# Minibinder design against a phage integrase SAM-like domain

The target was the phage integrase SAM-like domain-containing protein from Pseudozobellia thermophila.

Target sequence: MHLSGNTLTDIVETKDHYVLLQRLGRNRSDIHQFMAKLSSYMGEPRTHGQFKRFNRLRQMAKDLVVSNEEIGSTVRHGHNEFYISGLYQKHLARFKSFAHEVSDYLGELKEG

Starting binder: MEIIRRLIRRIERLKDKGKHKKARKLEYILDKIIEEMKEILIKLLNEEDDDEDKEIIREMIRELEELEEELWEIYKSFIFNT

Modelled complex:
Amino acid sequence: MHLSGNTLTDIVETKDHYVLLQRLGRNRSDIHQFMAKLSSYMGEPRTHGQFKRFNRLRQMAKDLVVSNEEIGSTVRHGHNEFYISGLYQKHLARFKSFAHEVSDYLGELKEG
Amino acid sequence: MEIIRRLIRRIERLKDKGKHKKARKLEYILDKIIEEMKEILIKLLNEEDDDEDKEIIREMIRELEELEEELWEIYKSFIFNT
């Protein structure tokens, strides 16, 4: 077996994976914060329509947690950096859309 | 990048004044601008062969990602009442 000793390349690749994994960790924390806010007294649905939105938003949050974990696994398996970046950017867009929908839902509940 | 930082501070001032609709609108616009700039820079990074120019592009992406995180923290504080 022939081992490559290009330490500078290894350090750079490890640092990029580390940064992305840190971002995934913060994102996972954010998802859970929104889930907690949604499940609090402020997020309690009062109508059938609100109940449907509440359940859909909870499912979106669960899907985002799964997506976050899948991207983390992809990073650890050493896939192409551009492929991983594409997955992460798509995931982040979905998360931001979810966050805006939660904000809109909570805002409508405040208006009563 | 200084223009983006000024816009972020503008969002903070609007939030402090209770102008939540304007703050969210500007936050949304700025978020889209940052997203578009990152997409362009990533494409240029893929096409660039020169290591020095690649590193310049990477640094620009890193700076944009730092600004994106800052903007996100502002948005989170708005939602979580901080």
């Amino acid at each position: 077996m022939h081992l490559s000793g290009n330490t500078l390349t290894d350090i750079v690749e490890t640092k990029d994976h580390y940064v992305l994994l840190q971002r995934l960790g913060r994102n996972r924390s954010d998802i859970h914060q929104f889930m907690a806010k949604l499940s609090s007294y402020m997020g309690e649905p009062r109508t059938h329509g609100q109940f449907k939105r509440f359940n859909r938003l909870r499912q979106m949050a669960k899907d985002l947690v799964v997506s976050n974990e899948e991207i983390g696994s992809t990073v650890r398996h050493g896939h192409n950096e551009f492929y991983i970046s594409g997955l992460y950017q798509k995931h982040l867009a979905r998360f931001k859309s979810f966050a805006h929908e939660v904000s809109d839902y909570l805002g409508e509940l405040k208006e009563g | 990048m200084e223009i983006i930082r000024r816009l972020i501070r503008r969002i903070e001032r609007l939030k402090d004044k209770g102008k939540h609709k304007k703050a969210r609108k500007l936050e949304y616009i700025l978020d889209k601008i940052i997203e578009e700039m990152k997409e362009i820079l990533i494409k240029l990074l893929n096409e660039e062969d020169d290591d020095e120019d690649k590193e310049i592009i990477r640094e620009m992406i890193r700076e944009l990602e730092e600004l994106e995180e800052e903007l996100w923290e502002i948005y989170k504080s708005f939602i979580f009442n901080t």

All structures and binding effects were computed, not measured.

## 1. Positions 27, 68 and 79

The first candidate changed the binder's E to K at position 27, E to K at 68 and I to E at 79. E27 had grazed target H100, E68 had formed a salt bridge with target K96, and I79 had rested on target F34 and S103.

These changes were predicted to hurt binding badly, and the starting design remained the running best. No reliable pose emerged. Repulsion from K96 and a charge beside the F34 ring were both plausible causes.

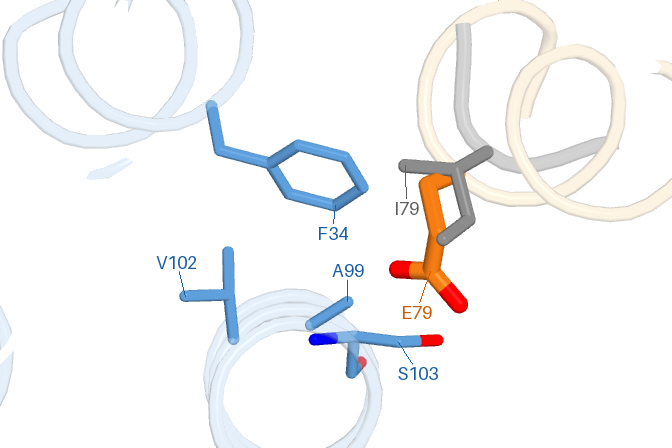
I to E at 79, overlaid on the earlier pose near target F34 and S103, with the old side chain gray, the new one orange and target residues blue. In every panel, a dashed line is a polar contact in that particular model; a bond that most other predictions lack is treated as absent in the text.

## 2. Positions 24, 75 and 79

This candidate changed R to V at position 24, Y to K at 75 and I to S at 79. R24 had paired with target D104, Y75 had packed against and hydrogen-bonded to target H100, and I79 had touched target F34 and S103.

The computed call was far worse. The binder could not be placed confidently, perhaps because a salt bridge and substantial nonpolar surface disappeared together.

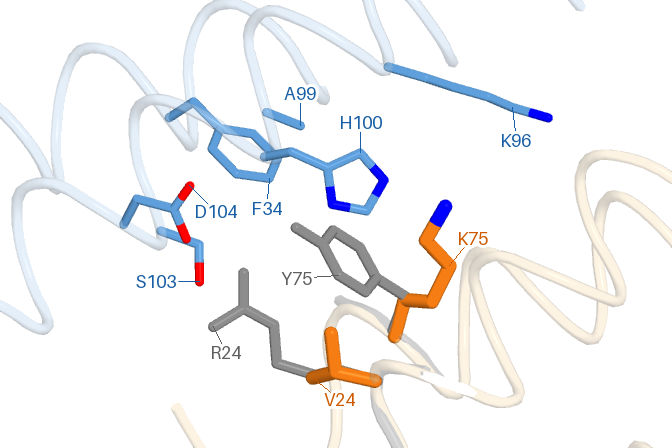
Y to K at 75 and R to V at 24, overlaid on the earlier pose near target H100 and D104.

## 3. Positions 69, 79 and 80

The changes were E to Y at position 69, I to W at 79 and F to D at 80. E69 had bridged target R23 and R26, while I79 and F80 had shared target F34. F80 had also reached target Q33 and K37.

For this variant, predicted affinity declined steeply, leaving no dependable pose. Lost charge pairing, crowding at 79 or the missing ring at 80 could each have contributed.

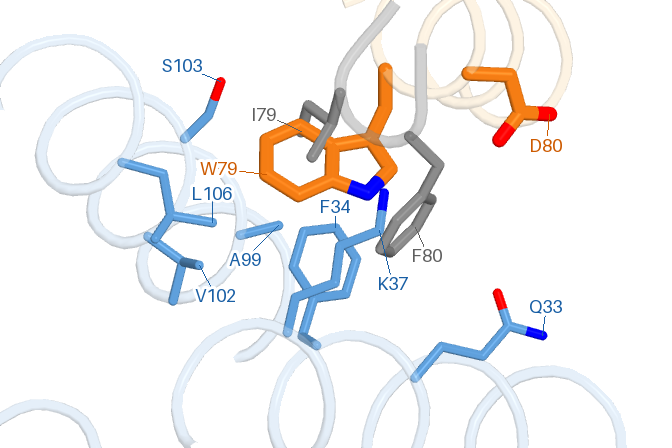
I to W at 79 and F to D at 80, near target Q33, F34 and K37.

## 4. Positions 46 and 68

Here N became I at position 46, in helix 2, and E became Y at 68, in helix 3. N46 had lain against target F82, and E68 had paired with target K96.

With both applied, modelled binding weakened and the pose became uncertain. Losing the acid opposite K96 may have mattered, though neither change was tried alone.

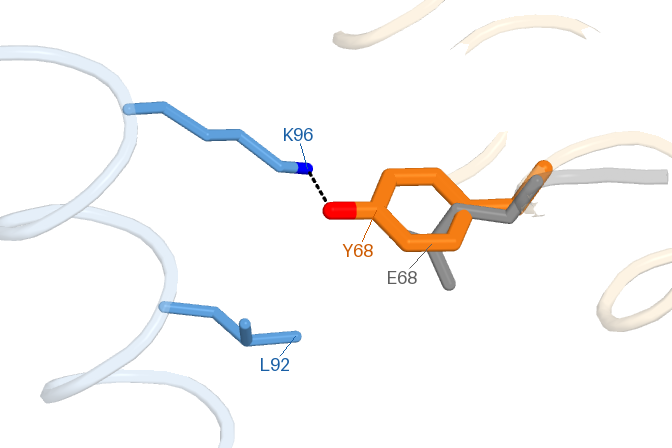
E to Y at 68, near target L92 and K96.

## 5. Position 35

This candidate changed E to L at position 35 in helix 2, where the glutamate had made no lasting target contact.

The change was predicted to help binding and became the running best. L35 packed against target A93, and binder I42 and I79 gained contacts with target S85 and K37, respectively. Leucine probably suited the small nonpolar alanine better than an acid, which is costly to bury.

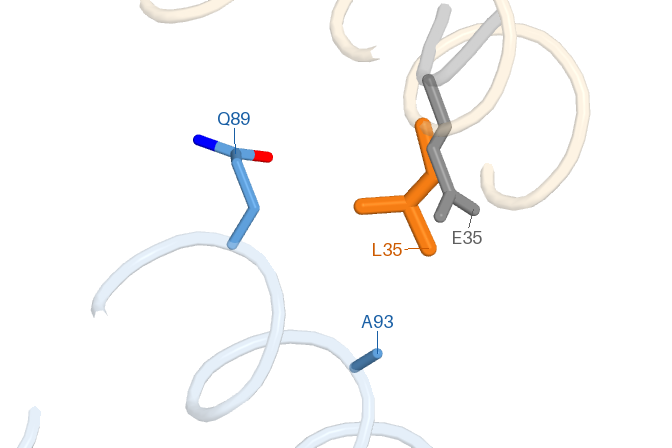
E to L at 35, near target Q89 and A93.

## 6. Positions 38, 65 and 79

The changes were K to H at position 38, E to Q at 65 and I to D at 79. K38 had hydrogen-bonded to target Q89, E65 had paired with target R23, and I79 had touched target F34 and K37.

The prediction came out worse. H38 kept the hydrogen bond and Q65 still touched R23, without the salt bridge, but D79 held no stable contact. The lost packing at 79 was a likely contributor.

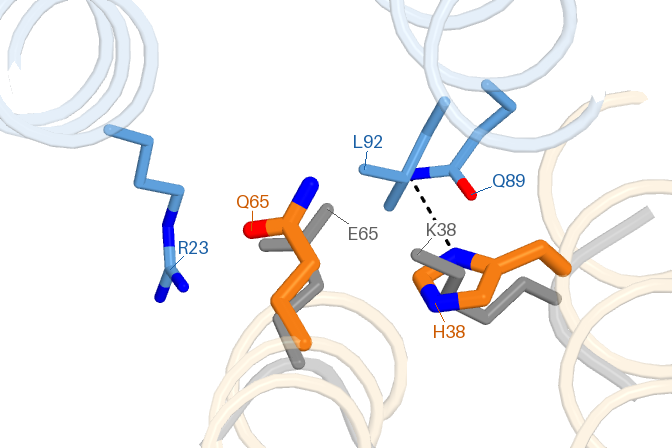
K to H at 38 and E to Q at 65, near target Q89 and R23.

## 7. Positions 27, 62 and 68

This candidate changed E to Q at position 27, R to N at 62 and E to D at 68. The old residues had engaged target H100, D16 and K96, respectively.

Its predicted affinity held about steady, and the running best stayed. N62 lost contact, Q27 brushed target Q33, and D68 bonded to target K37 and Y41. Such different partners suggested a repositioned binder, with new contacts offsetting lost ones.

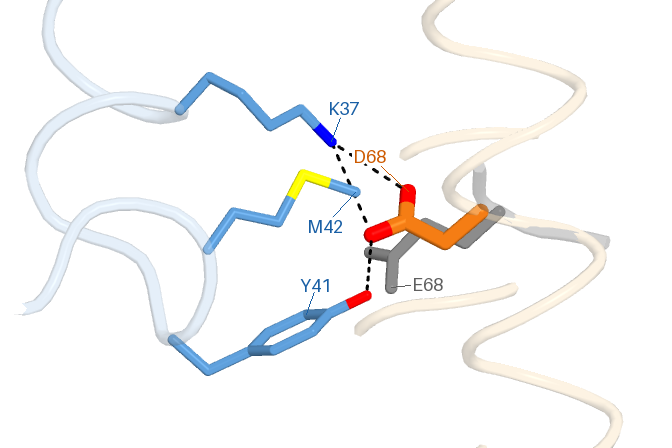
E to D at 68 near target K37 and Y41, with the old binder overlaid on the new pose.

## 8. Positions 38 and 79

Here K became F at position 38 and I became L at 79. K38 had packed against and hydrogen-bonded to target Q89, and I79 had contacted target F34 and K37.

With these applied, binding was expected to weaken. F38 still touched Q89 but without the hydrogen bond, and binder I42 lost that target residue. L79 packed on target F34 and S103. Both side chains kept contacts, so shape may have been the problem.

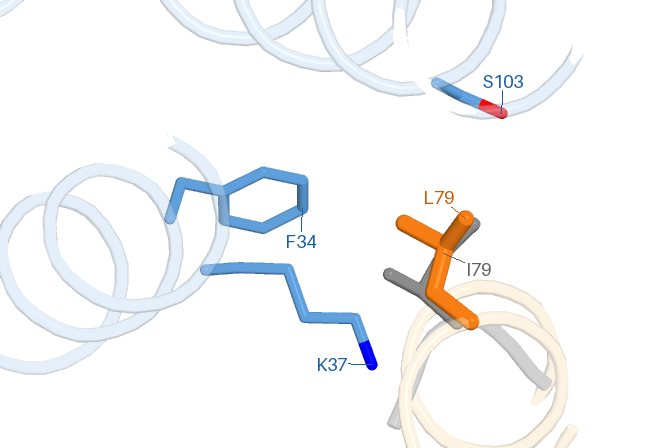
I to L at 79, near target F34, K37 and S103.

## 9. Positions 58, 66 and 69

Helix 3 received R to Q at position 58, E to Q at 66 and E to L at 69. R58 had paired with target E81, E66 had grazed target R23, and E69 had bridged target R23 and R26.

The set was predicted to hurt binding severely and gave no trustworthy pose. Removing these charges together probably undid the electrostatic match along this helix.

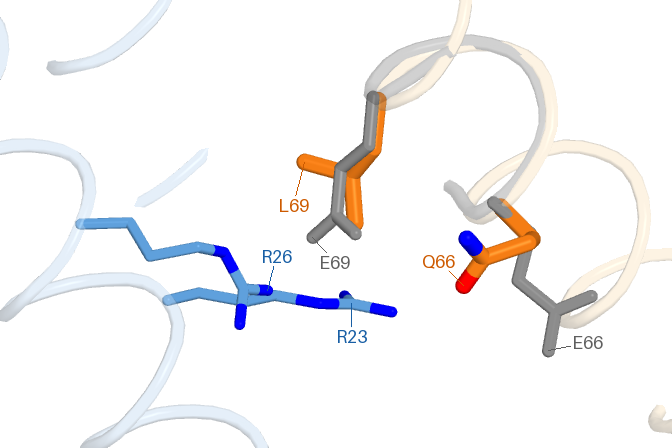
E to L at 69 and E to Q at 66, near target R23 and R26.

## 10. Position 45

This candidate changed L to F at position 45 in helix 2, where leucine had only skimmed target E81.

The computed call was worse. F45 found no steady partner, and binder Y28, K38 and I42 each lost packing against the target. The larger ring may have disturbed how helix 2 sat.

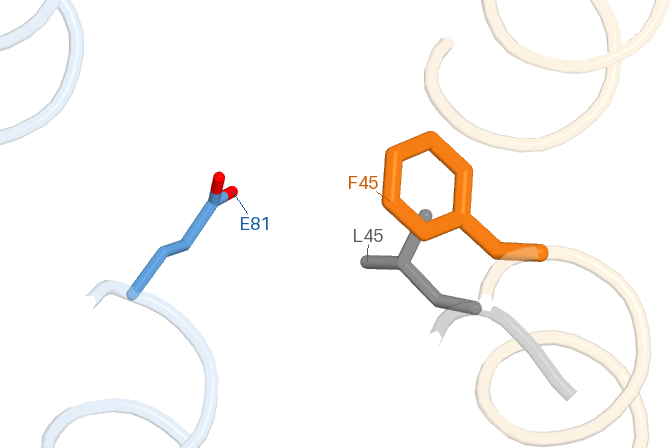
L to F at 45, near target E81.

## 11. Position 75

The change was Y to L at position 75, whose ring had covered target A99 and H100.

Predicted affinity stayed about level, and the change was not kept. L75 retained H100 and the pose shifted. Binder E27 and D31 gained packing on H100, while binder E69 lost its salt bridge to target R26. Gains and losses apparently balanced.

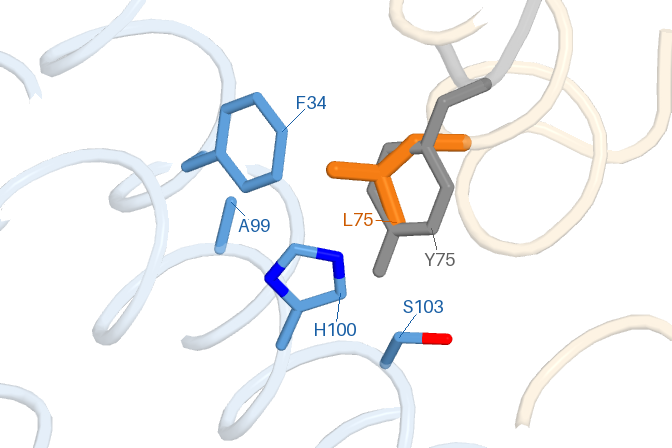
Y to L at 75, near target A99 and H100.

## 12. Position 46

This candidate changed N to H at position 46, which had rested against target F82.

With histidine in place, modelled binding was essentially unchanged, and the running best stood. H46 also packed on F82, so the ring seemed to add little.

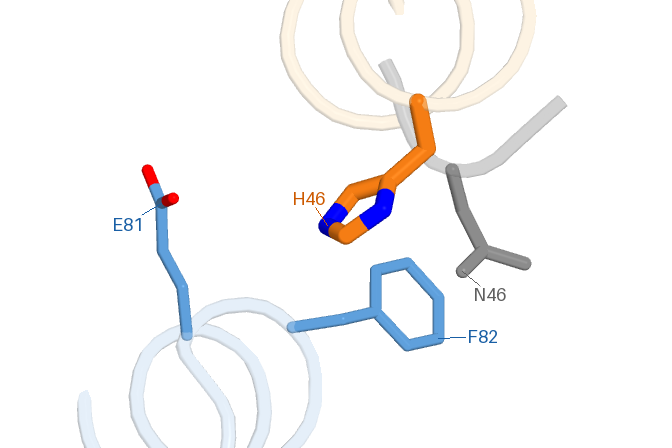
N to H at 46, near target E81 and F82.

## 13. Positions 27, 28 and 75

The changes were E to S at position 27, Y to Q at 28 and Y to L at 75. All had contacted target H100, E27 through a hydrogen bond.

They were predicted to make little difference and were dropped. Q28 and L75 still packed on H100, S27 scarcely reached it, and binder D31 gained a hydrogen bond to it. H100 appeared to accept varied partners.

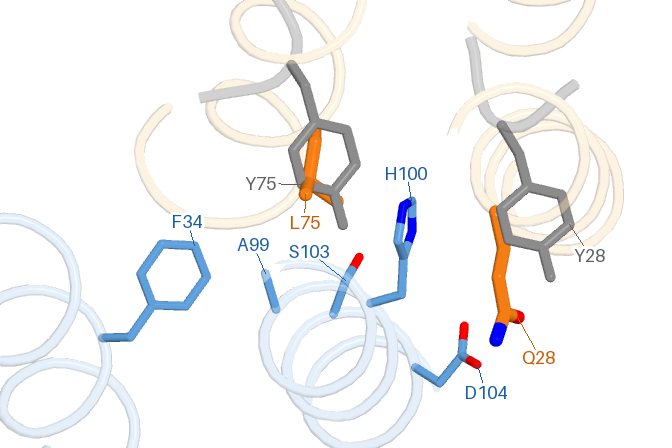
Y to L at 75 and Y to Q at 28, near target A99, H100 and D104.

## 14. Positions 65, 66 and 82

This candidate changed E to Q at position 65, E to D at 66 and T to N at 82. E65 had formed a salt bridge with target R23, E66 had only grazed it, and the terminal T82 had no regular contact.

The computed call was better, giving a new running best. D66 took over the salt bridge, Q65 stayed against R23, and binder N82 remained free. The shorter acid may have met the arginine at a better angle, though no change was isolated.

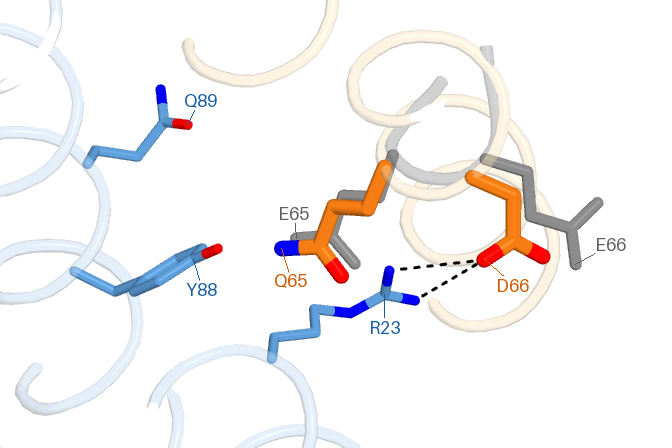
E to Q at 65 and E to D at 66, near target R23.

## 15. Positions 31, 39 and 72

The changes were D to S at position 31, E to D at 39 and W to F at 72. D31 had paired with target K96, and E39 had brushed target Q89. W72 had hydrogen-bonded to target D30 and packed among D30, F34, F95 and A99.

Predicted affinity improved, and all were carried forward. S31 hydrogen-bonded to K96 and D39 to Q89. F72 lost the hydrogen bond but kept the packing, and binder Y75 gained contacts with A99. Smaller side chains possibly let the helices settle closer.

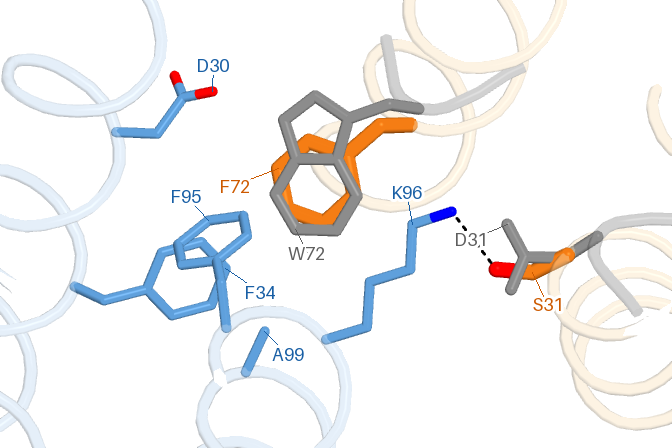
W to F at 72 and D to S at 31, near target F34, F95, K96 and A99.

## 16. Positions 38 and 75

Here K became L at position 38 and Y became F at 75. K38 had hydrogen-bonded to target Q89. Y75 had packed on target F34, A99 and H100, and hydrogen-bonded to the A99 backbone.

With both applied, binding was expected to strengthen, and this candidate became the running best. Both hydrogen bonds went, but L38 packed on Q89 and F75 added target S103. Nonpolar fit seemed to matter more here than those bonds.

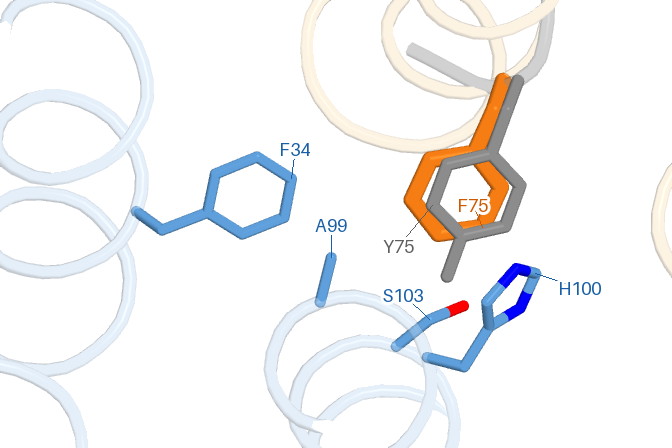
Y to F at 75, near target F34, A99, H100 and S103.

## What the predictions favored

The best design overall was candidate 16, which included the changes from candidates 5, 14 and 15. It had a confidently modelled interface and was predicted to bind far better than the start.

Final binder: MEIIRRLIRRIERLKDKGKHKKARKLEYILSKIILEMLDILIKLLNEEDDDEDKEIIREMIRELQDLEEELFEIFKSFIFNN

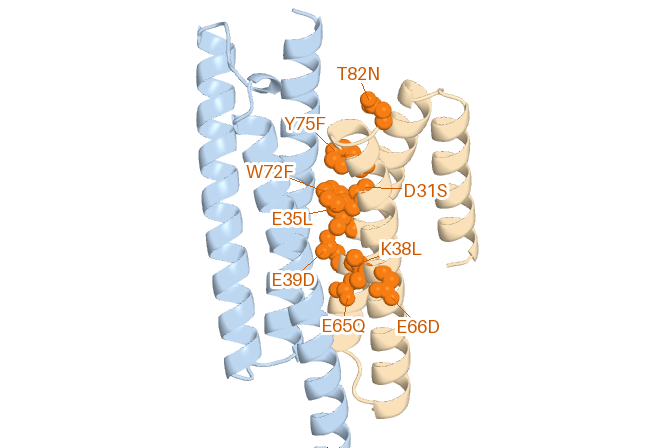
The final complex, with the target pale blue, the binder pale orange and changed side chains as orange spheres.

The predictions favored a nonpolar cluster on helix 3, with binder F72, F75, I79 and F80 around target F34 and nearby residues. On helix 2, they favored aliphatic L35, L38 and I42 along the target helix from F82 to K96, with short polar S31 and D39 hydrogen-bonding to target K96 and Q89.

Complementary charges bordered this packing. Binder acids D66 and E69 faced the target's R23 and R26 patch, and E68 faced target K96. Binder bases R58, R62 and K76 met target E81, D16 and D30, respectively.

The predictions argued against a bulky ring at 45 and against neutralizing 58, 66 and 69 together. Every candidate that replaced I79, or removed the acid at 68 or 69, also fared worse, although each carried other changes.